# Minibinder substitutions against ribosome hibernation promoting factor

Target, ribosome hibernation promoting factor from Pseudomonadota: MQIPLQVTFRDIEHSDAVETRIREKAEKLQRYYDRIMGCRVVVEMPQRHKHQGKLHSVRIDLTVPGAELVANHTQHEDVYVAIRDAFDAMSRQLEDFARKQRGEVKTHTAPGGR

Starting minibinder, 82 residues: SRERREIRELLRLARYLMEYLERTVREVDDRELRSDAEFLRNMMENLREFRPEISREEFIRTLRRFIRMLRELIREVEAAAQ

Predicted structure:
Amino acid sequence: MQIPLQVTFRDIEHSDAVETRIREKAEKLQRYYDRIMGCRVVVEMPQRHKHQGKLHSVRIDLTVPGAELVANHTQHEDVYVAIRDAFDAMSRQLEDFARKQRGEVKTHTAPGGR
Amino acid sequence: SRERREIRELLRLARYLMEYLERTVREVDDRELRSDAEFLRNMMENLREFRPEISREEFIRTLRRFIRMLRELIREVEAAAQ
């Protein structure tokens, strides 16, 4: 099943190649959780940096039943690296979410202790 | 049950809002708004497919959030149509 995906380019030129790479990364999120309702991705060049050149930022909003997960902005000169880093962060959040939903992080409470 | 009745009511409302949004967005010459409406339609289809796999309480919560998303986009489309 394909994840509904919306990609928005802000202050940078639209690229079919970038959008294709984002689609590939978004589909791999299903490895961590199988009930993804939709994925929104914003690719932008938020501000000029006098000393660092042009940096890309990627934001991911992932909607699942009961929650919305957000990967923070990731800045890099190479947009493909920014995409990879943002999706790696989302993958970790999604894996943590799935684990908590299963109750794997519950701890045993010892009698008499605080 | 009360939860089943609430689900039926929320699904009816979501369908009404989605259909209204789709009719209304066709009257606006704005590709981004049309793309947004298509995205919400696809999300609704996925939520329907997931229904047997999630609890009633979680489904209600998710439906209410989705209805808020529909209402927000409807407001944007109505503003653009004026």

The site spans several target strands and their adjoining loops. From helix 2 of the binder, Phe39 lies across target residues Pro4 to Gln6 and Gly38 to Arg40, while binder Met43, Leu47 and Phe50 gather around target Met37. The binder's following loop and helix 3 meet target Arg35 and the stretch from Pro65 to Ala67.

All complexes here are computed models, and all outcomes are predictions rather than measurements. Each design is made from, and compared with, the current lead, initially the starting sequence.

## The patch around target Met37 and Pro65

The first design combines S35Q and L47V and is far inferior by the score. Both positions sit in binder helix 2. Ser35 only grazes target Gln6, and Gln35 finds no lasting partner. Val47 still touches target Met37, as leucine does. The shorter side chain may fill that space less well, but its effect cannot be separated from that of S35Q.

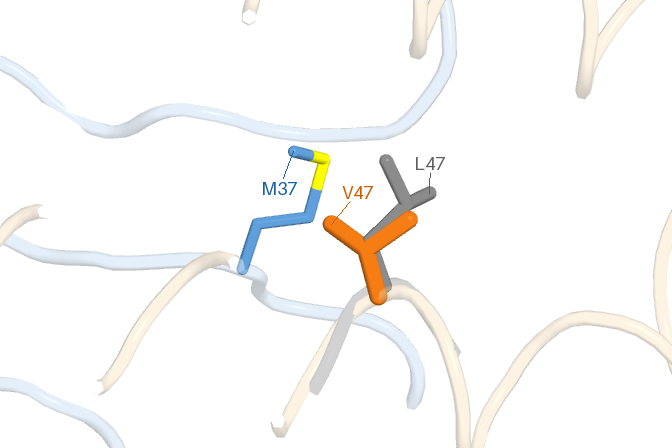
L47V beside target Met37, with the old side chain in gray, the new one in orange and the target in blue. Dashes in these pictures mark polar contacts in a single prediction; the text goes by what most predictions agree on, which may be fewer bonds.

With L47M and E58S, the design is inferior by the score. Binder Met47 keeps the contact with target Met37. In helix 3, Glu58 rests on target Pro65 and hydrogen bonds to target Gln101, whereas serine scarcely reaches the target's Pro65 and Gly66. Binder Phe50 also loses target Ile36, and binder Thr62 loses Pro65. Thinner packing may be the cost, though either substitution could be responsible.

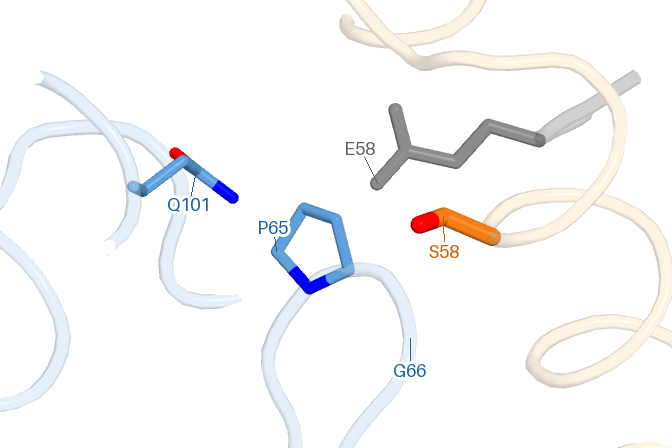
E58S with target Pro65, Gly66 and Gln101.

Pairing L47E with T62V gives a far inferior score. The variant cannot be placed reliably on the target, so its contacts are unknown. In the current lead, Leu47 and Thr62 both touch target Met37, and Thr62, in helix 3, hydrogen bonds to the backbone of target Gly66. A charge beside methionine and the removal of the threonine hydroxyl are both plausible liabilities.

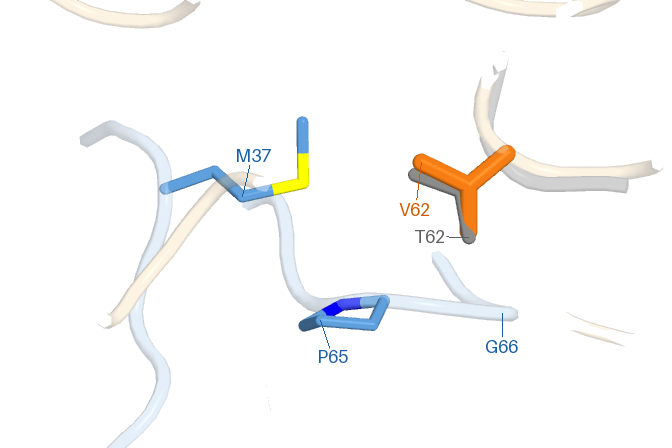
T62V laid onto the earlier design's pose, with target Met37, Pro65 and Gly66.

I54F, alone in the binder's loop, is far inferior by the score. Phenylalanine touches target Pro65 as isoleucine does, but binder Glu58 and Thr62 lose that proline, and binder Met43 loses target Met37. The larger ring probably holds its neighbors away from the surface.

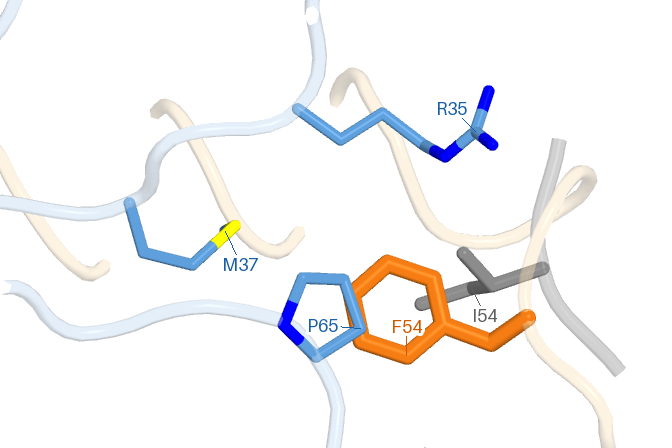
I54F with target Arg35, Met37 and Pro65.

By the score, L47Q is also far inferior to the current lead. Glutamine still reaches target Met37, yet the same surrounding contacts disappear as with I54F. Because this substitution stands alone, it suggests that a polar amide at binder position 47 is a poor fit for the nonpolar cluster around Met37.

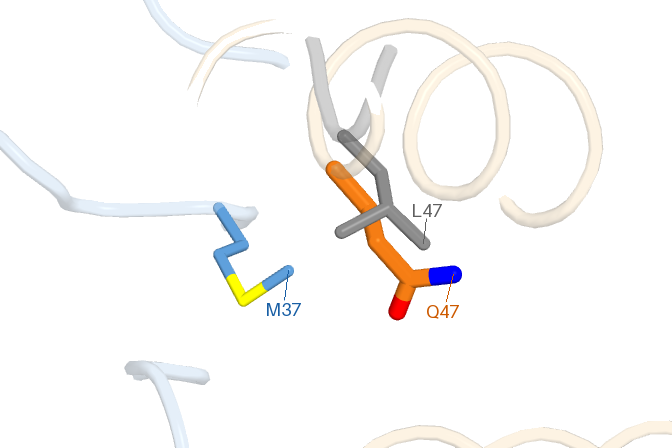
L47Q next to target Met37.

The design carrying L47I and F50L is inferior by the score. Binder Ile47 stays on target Met37. Leu50, late in helix 2, keeps target Arg35 and Met37 but lacks the ring's contact with Ile36, and binder Glu58 and Thr62 come away from target Pro65. Both substitutions preserve nonpolar character, so shape is the likelier problem, at either position.

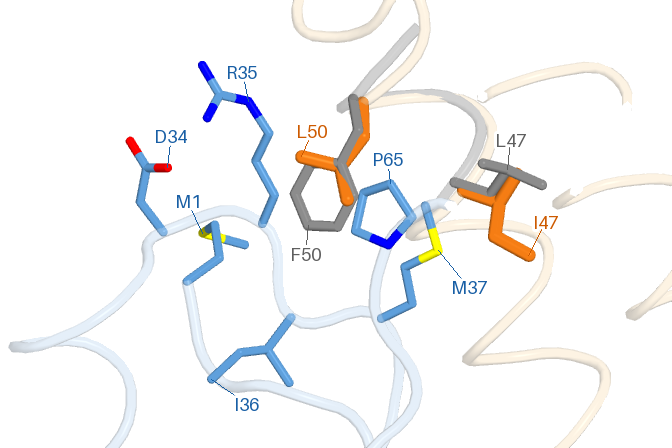
F50L and L47I with target Met1, Asp34 to Met37, and Pro65.

## The target's strand face and flanking loops

F39S together with T62Q is far inferior by the score. No dependable arrangement of the complex emerges. Serine removes the binder ring that spans the target strands around Leu5 and Cys39, while glutamine replaces the compact threonine that bonds to target Gly66. Either change could unseat the binder, and the starting sequence remains the current lead.

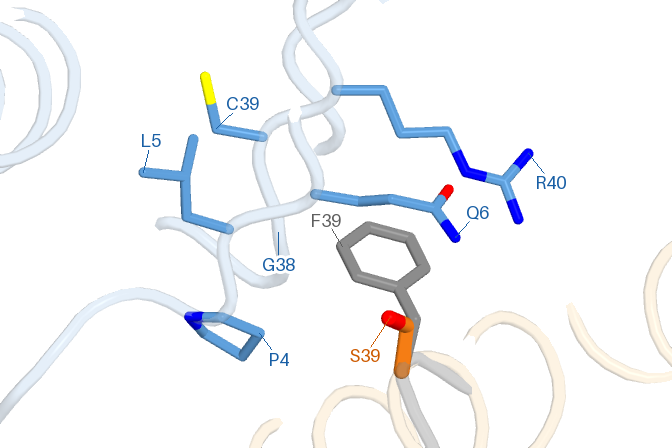
F39S superimposed on the earlier design's pose, with target Pro4 to Gln6 and Gly38 to Arg40.

R65I, in helix 3, is superior by the score and becomes the current lead. Binder Arg65 touches target Ala67, and isoleucine extends that contact to target Glu68. Binder Arg68 now forms a salt bridge with the same glutamate, and binder Met43 gains target Gly38, although binder Glu58 loses target Pro65. A compact nonpolar side chain may let the helix settle better against this strand.

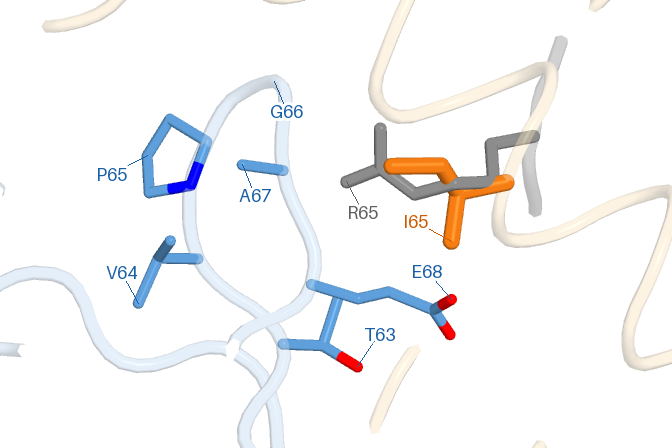
R65I along the target stretch from Thr63 to Glu68.

Adding L47M and F50L yields a superior score, and both are carried forward with R65I. Binder Met47 retains target Met37, while Leu50 keeps target Arg35 and Met37 and gives up Met1. Nearby, binder Glu53 gains a backbone hydrogen bond to Arg35, binder Ile54 reaches Met37, and binder Glu58 returns to target Pro65.

Each substitution appears earlier in an inferior design, with a different partner and without R65I. Flexible methionine may accommodate Leu50 better than branched isoleucine does, but the changed background prevents a clean comparison.

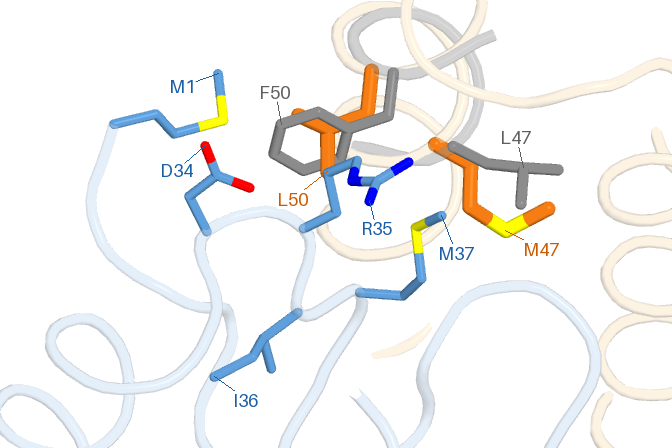
F50L and L47M with target Met1 and Asp34 to Met37.

M43G with L50D is far inferior by the score. The modeled complex is too uncertain to read contacts from. Glycine removes the binder side chain that lies against target Met37 and Thr63, and it tends to destabilize helices. Aspartate brings a charge to where binder Leu50 meets target Arg35 and Met37. Both could erode the nonpolar patch.

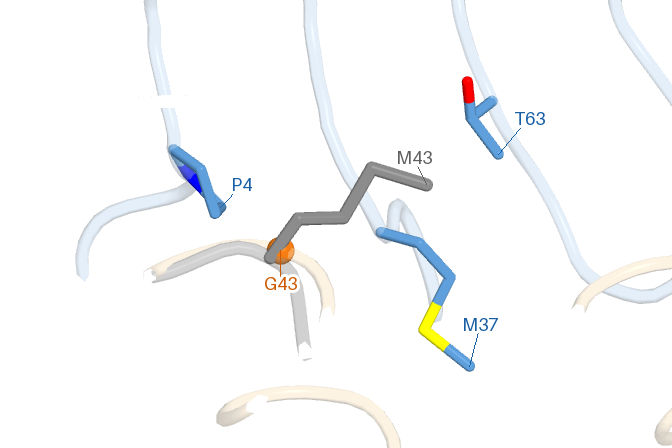
M43G with target Pro4, Met37 and Thr63.

E53Y and E58T leave the score about level, so the current lead stays. In the binder's loop, Tyr53 still lies against target Arg35 and removes a negative charge near target Asp34, but the backbone hydrogen bond to Arg35 goes. Binder Thr58 keeps target Pro65 without bonding to Gln101, and binder Ile54 loses target Met37. Gains and losses may cancel.

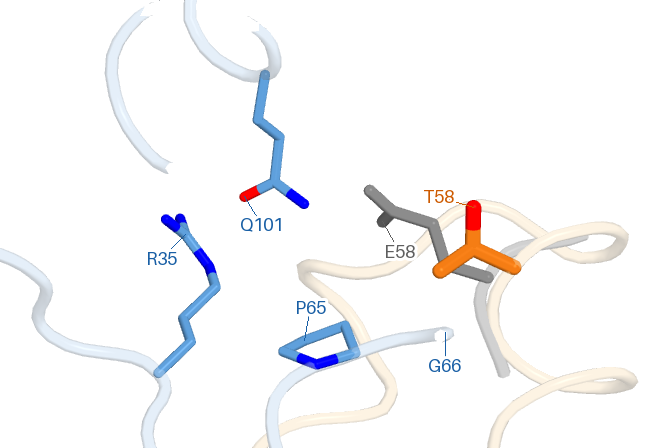
E58T with target Arg35, Pro65, Gly66 and Gln101.

A design with F39V and I65M is far inferior by the score. Binder Val39 keeps target Pro4, Leu5 and Gln6 but no longer reaches Gly38, Cys39 or Arg40. Binder Asn46 loses Pro4, and binder Glu53 stops resting against target Arg35. Since binder Met65 retains target Ala67 and Glu68 and adds Gly66, the missing ring is the likelier cause, though it is not tested alone.

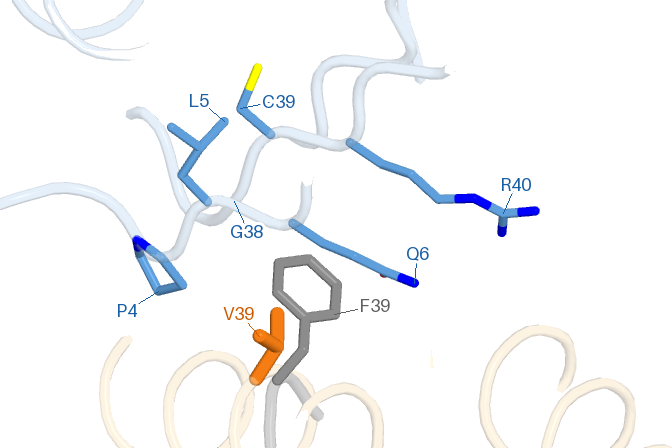
F39V with target Pro4 to Gln6 and Gly38 to Arg40.

## The polar rim

E53R combined with E58D is superior by the score, making this design the current lead. Binder Arg53 forms a salt bridge with target Asp34, where glutamate places a like charge. It keeps the packing and backbone hydrogen bond with target Arg35, despite that residue's positive charge. Binder Asp58 holds target Pro65 without the Gln101 bond, and binder Leu50 loses target Met37. The charge reversal is a plausible explanation, but its share is not isolated.

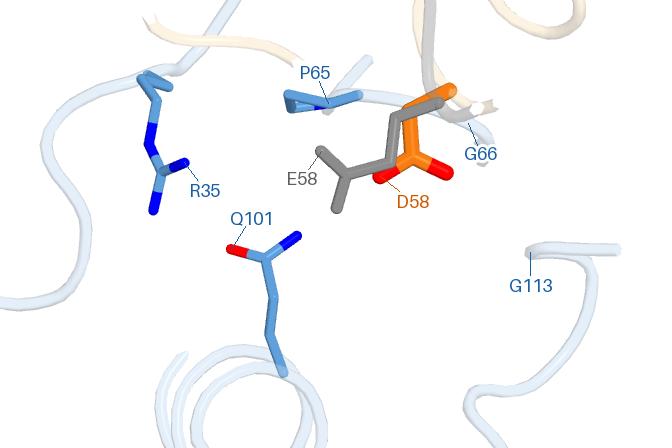
E58D with target Arg35, Pro65, Gly66, Gln101 and Gly113.

R61I scores about the same as the current lead and is not kept. Either side chain at this helix 3 position touches target Gly66, and binder Leu50 regains target Met37. The arginine's charge appears to matter little here.

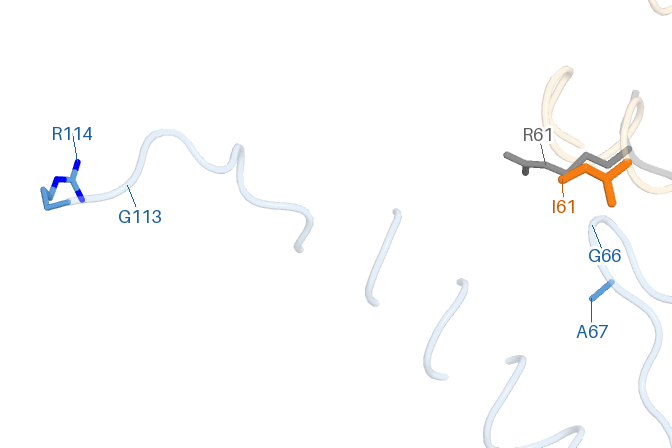
R61I with target Gly66, Ala67, Gly113 and Arg114.

The score is likewise essentially unchanged by S35K, which is not carried forward. In the current lead, Ser35 has no persistent target contact, and lysine only brushes target Gln6. This fits a position at the margin of the interface.

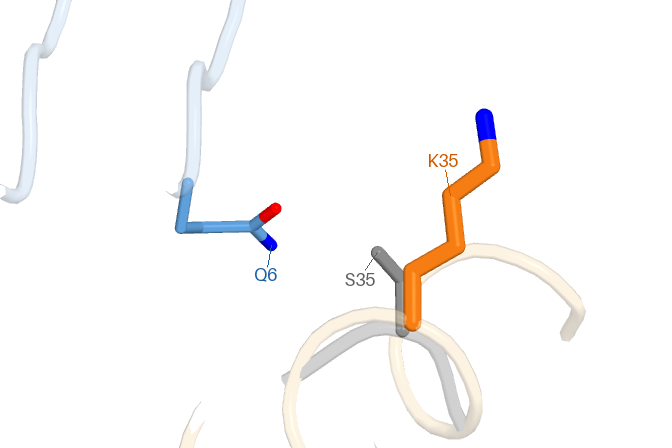
S35K near target Gln6.

## From target Arg40 back to Met37

F39Y with R61S is on a par with the current lead, which stays in place. Binder Tyr39 preserves the ring's contacts on both target strands and adds a hydrogen bond to the backbone of target Cys39, while binder Ser61 hardly meets target Gly66. Binder Glu32 gains a salt bridge with target Arg10, and binder Met69 trades target Arg40 for Glu68. Tyrosine seems tolerated, but the added polar contacts bring no net predicted gain in this pairing.

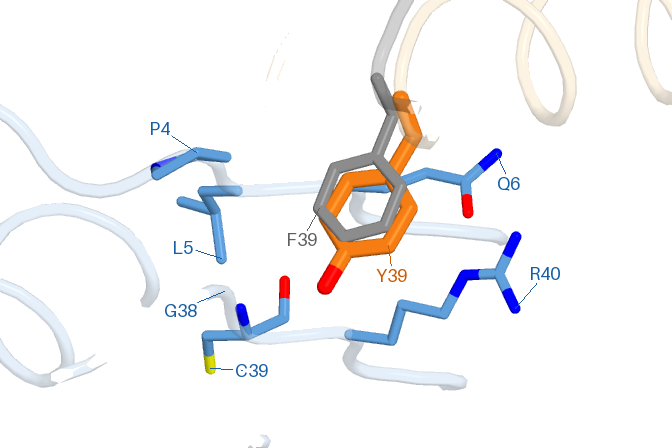
F39Y with target Pro4 to Gln6 and Gly38 to Arg40.

D36P plus M69E is inferior by the score. Proline removes the hydrogen bond from binder Asp36 to target Gln6 and may distort helix 2. In helix 3, Glu69 keeps methionine's contact with target Arg40 and adds a salt bridge to it, but also sits near the negative target Glu68. Binder Met43 loses target Met37. These costs may outweigh the new charge pair.

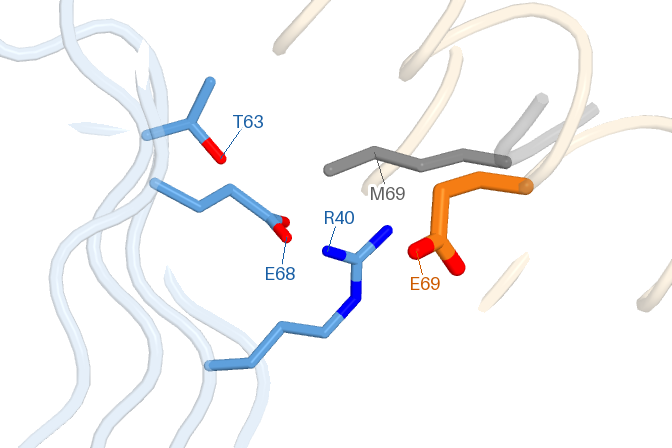
M69E with target Arg40, Thr63 and Glu68.

M43T and I54P produce a design far inferior by the score. Binder Thr43 keeps target Met37 but loses Pro4 and Thr63, and binder Pro54 keeps target Pro65 but loses Met37. Binder Arg53 also gives up its salt bridge to target Asp34 and its packing against Arg35. Shorter reach at position 43 and a loop reshaped by proline could both contribute.

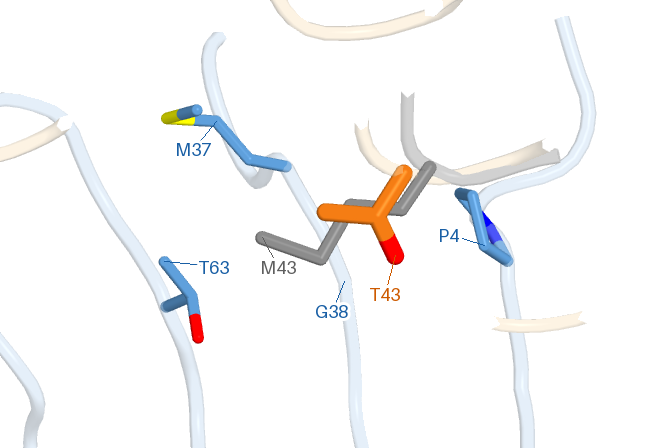
M43T with target Pro4, Met37, Gly38 and Thr63.

## The whole interface

The best design overall carries L47M, F50L, E53R, E58D and R65I. It is far superior to the start by the score, and its interface is predicted with confidence.

Final sequence: SRERREIRELLRLARYLMEYLERTVREVDDRELRSDAEFLRNMMENMRELRPRISREDFIRTLRIFIRMLRELIREVEAAAQ

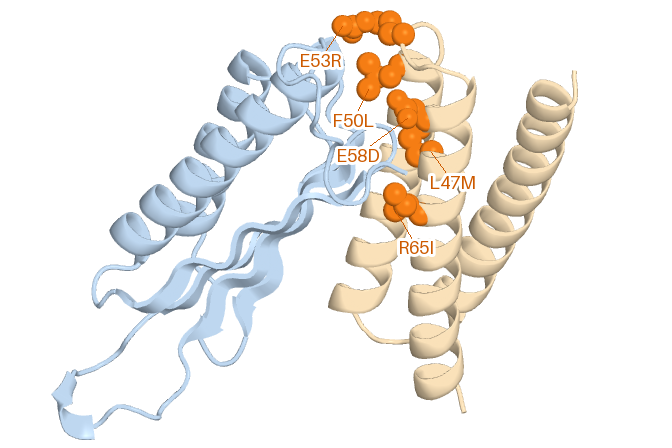
The final complex, with the target in pale blue, the binder in pale orange and side chains that differ from the start as orange spheres.

The predictions favor an aromatic ring at binder position 39, phenylalanine or tyrosine, spanning the target strands. Around target Met37 and Pro65, they favor a closely fitted nonpolar group of binder Met43, Met47 and Ile54, with Leu50 alongside when paired with Met47. Binder Asp36 and Thr62 supply hydrogen bonds to target Gln6 and Gly66, though neither is varied alone.

At the edges, the clearest single preference is isoleucine at binder position 65, against target Ala67 and Glu68. Binder Arg53, facing target Asp34, is favored together with binder Asp58, which still reaches target Pro65. Binder positions 35 and 61 accept at least some change without benefit.

The predictions argue against a polar side chain at binder position 47 and a bulky ring at 54. On the weaker evidence of paired substitutions, they also disfavor small residues at 39 or 43, aspartate at 50, and proline at 36 or 54. Overall, they favor keeping the central packing intact over adding polar contacts around it.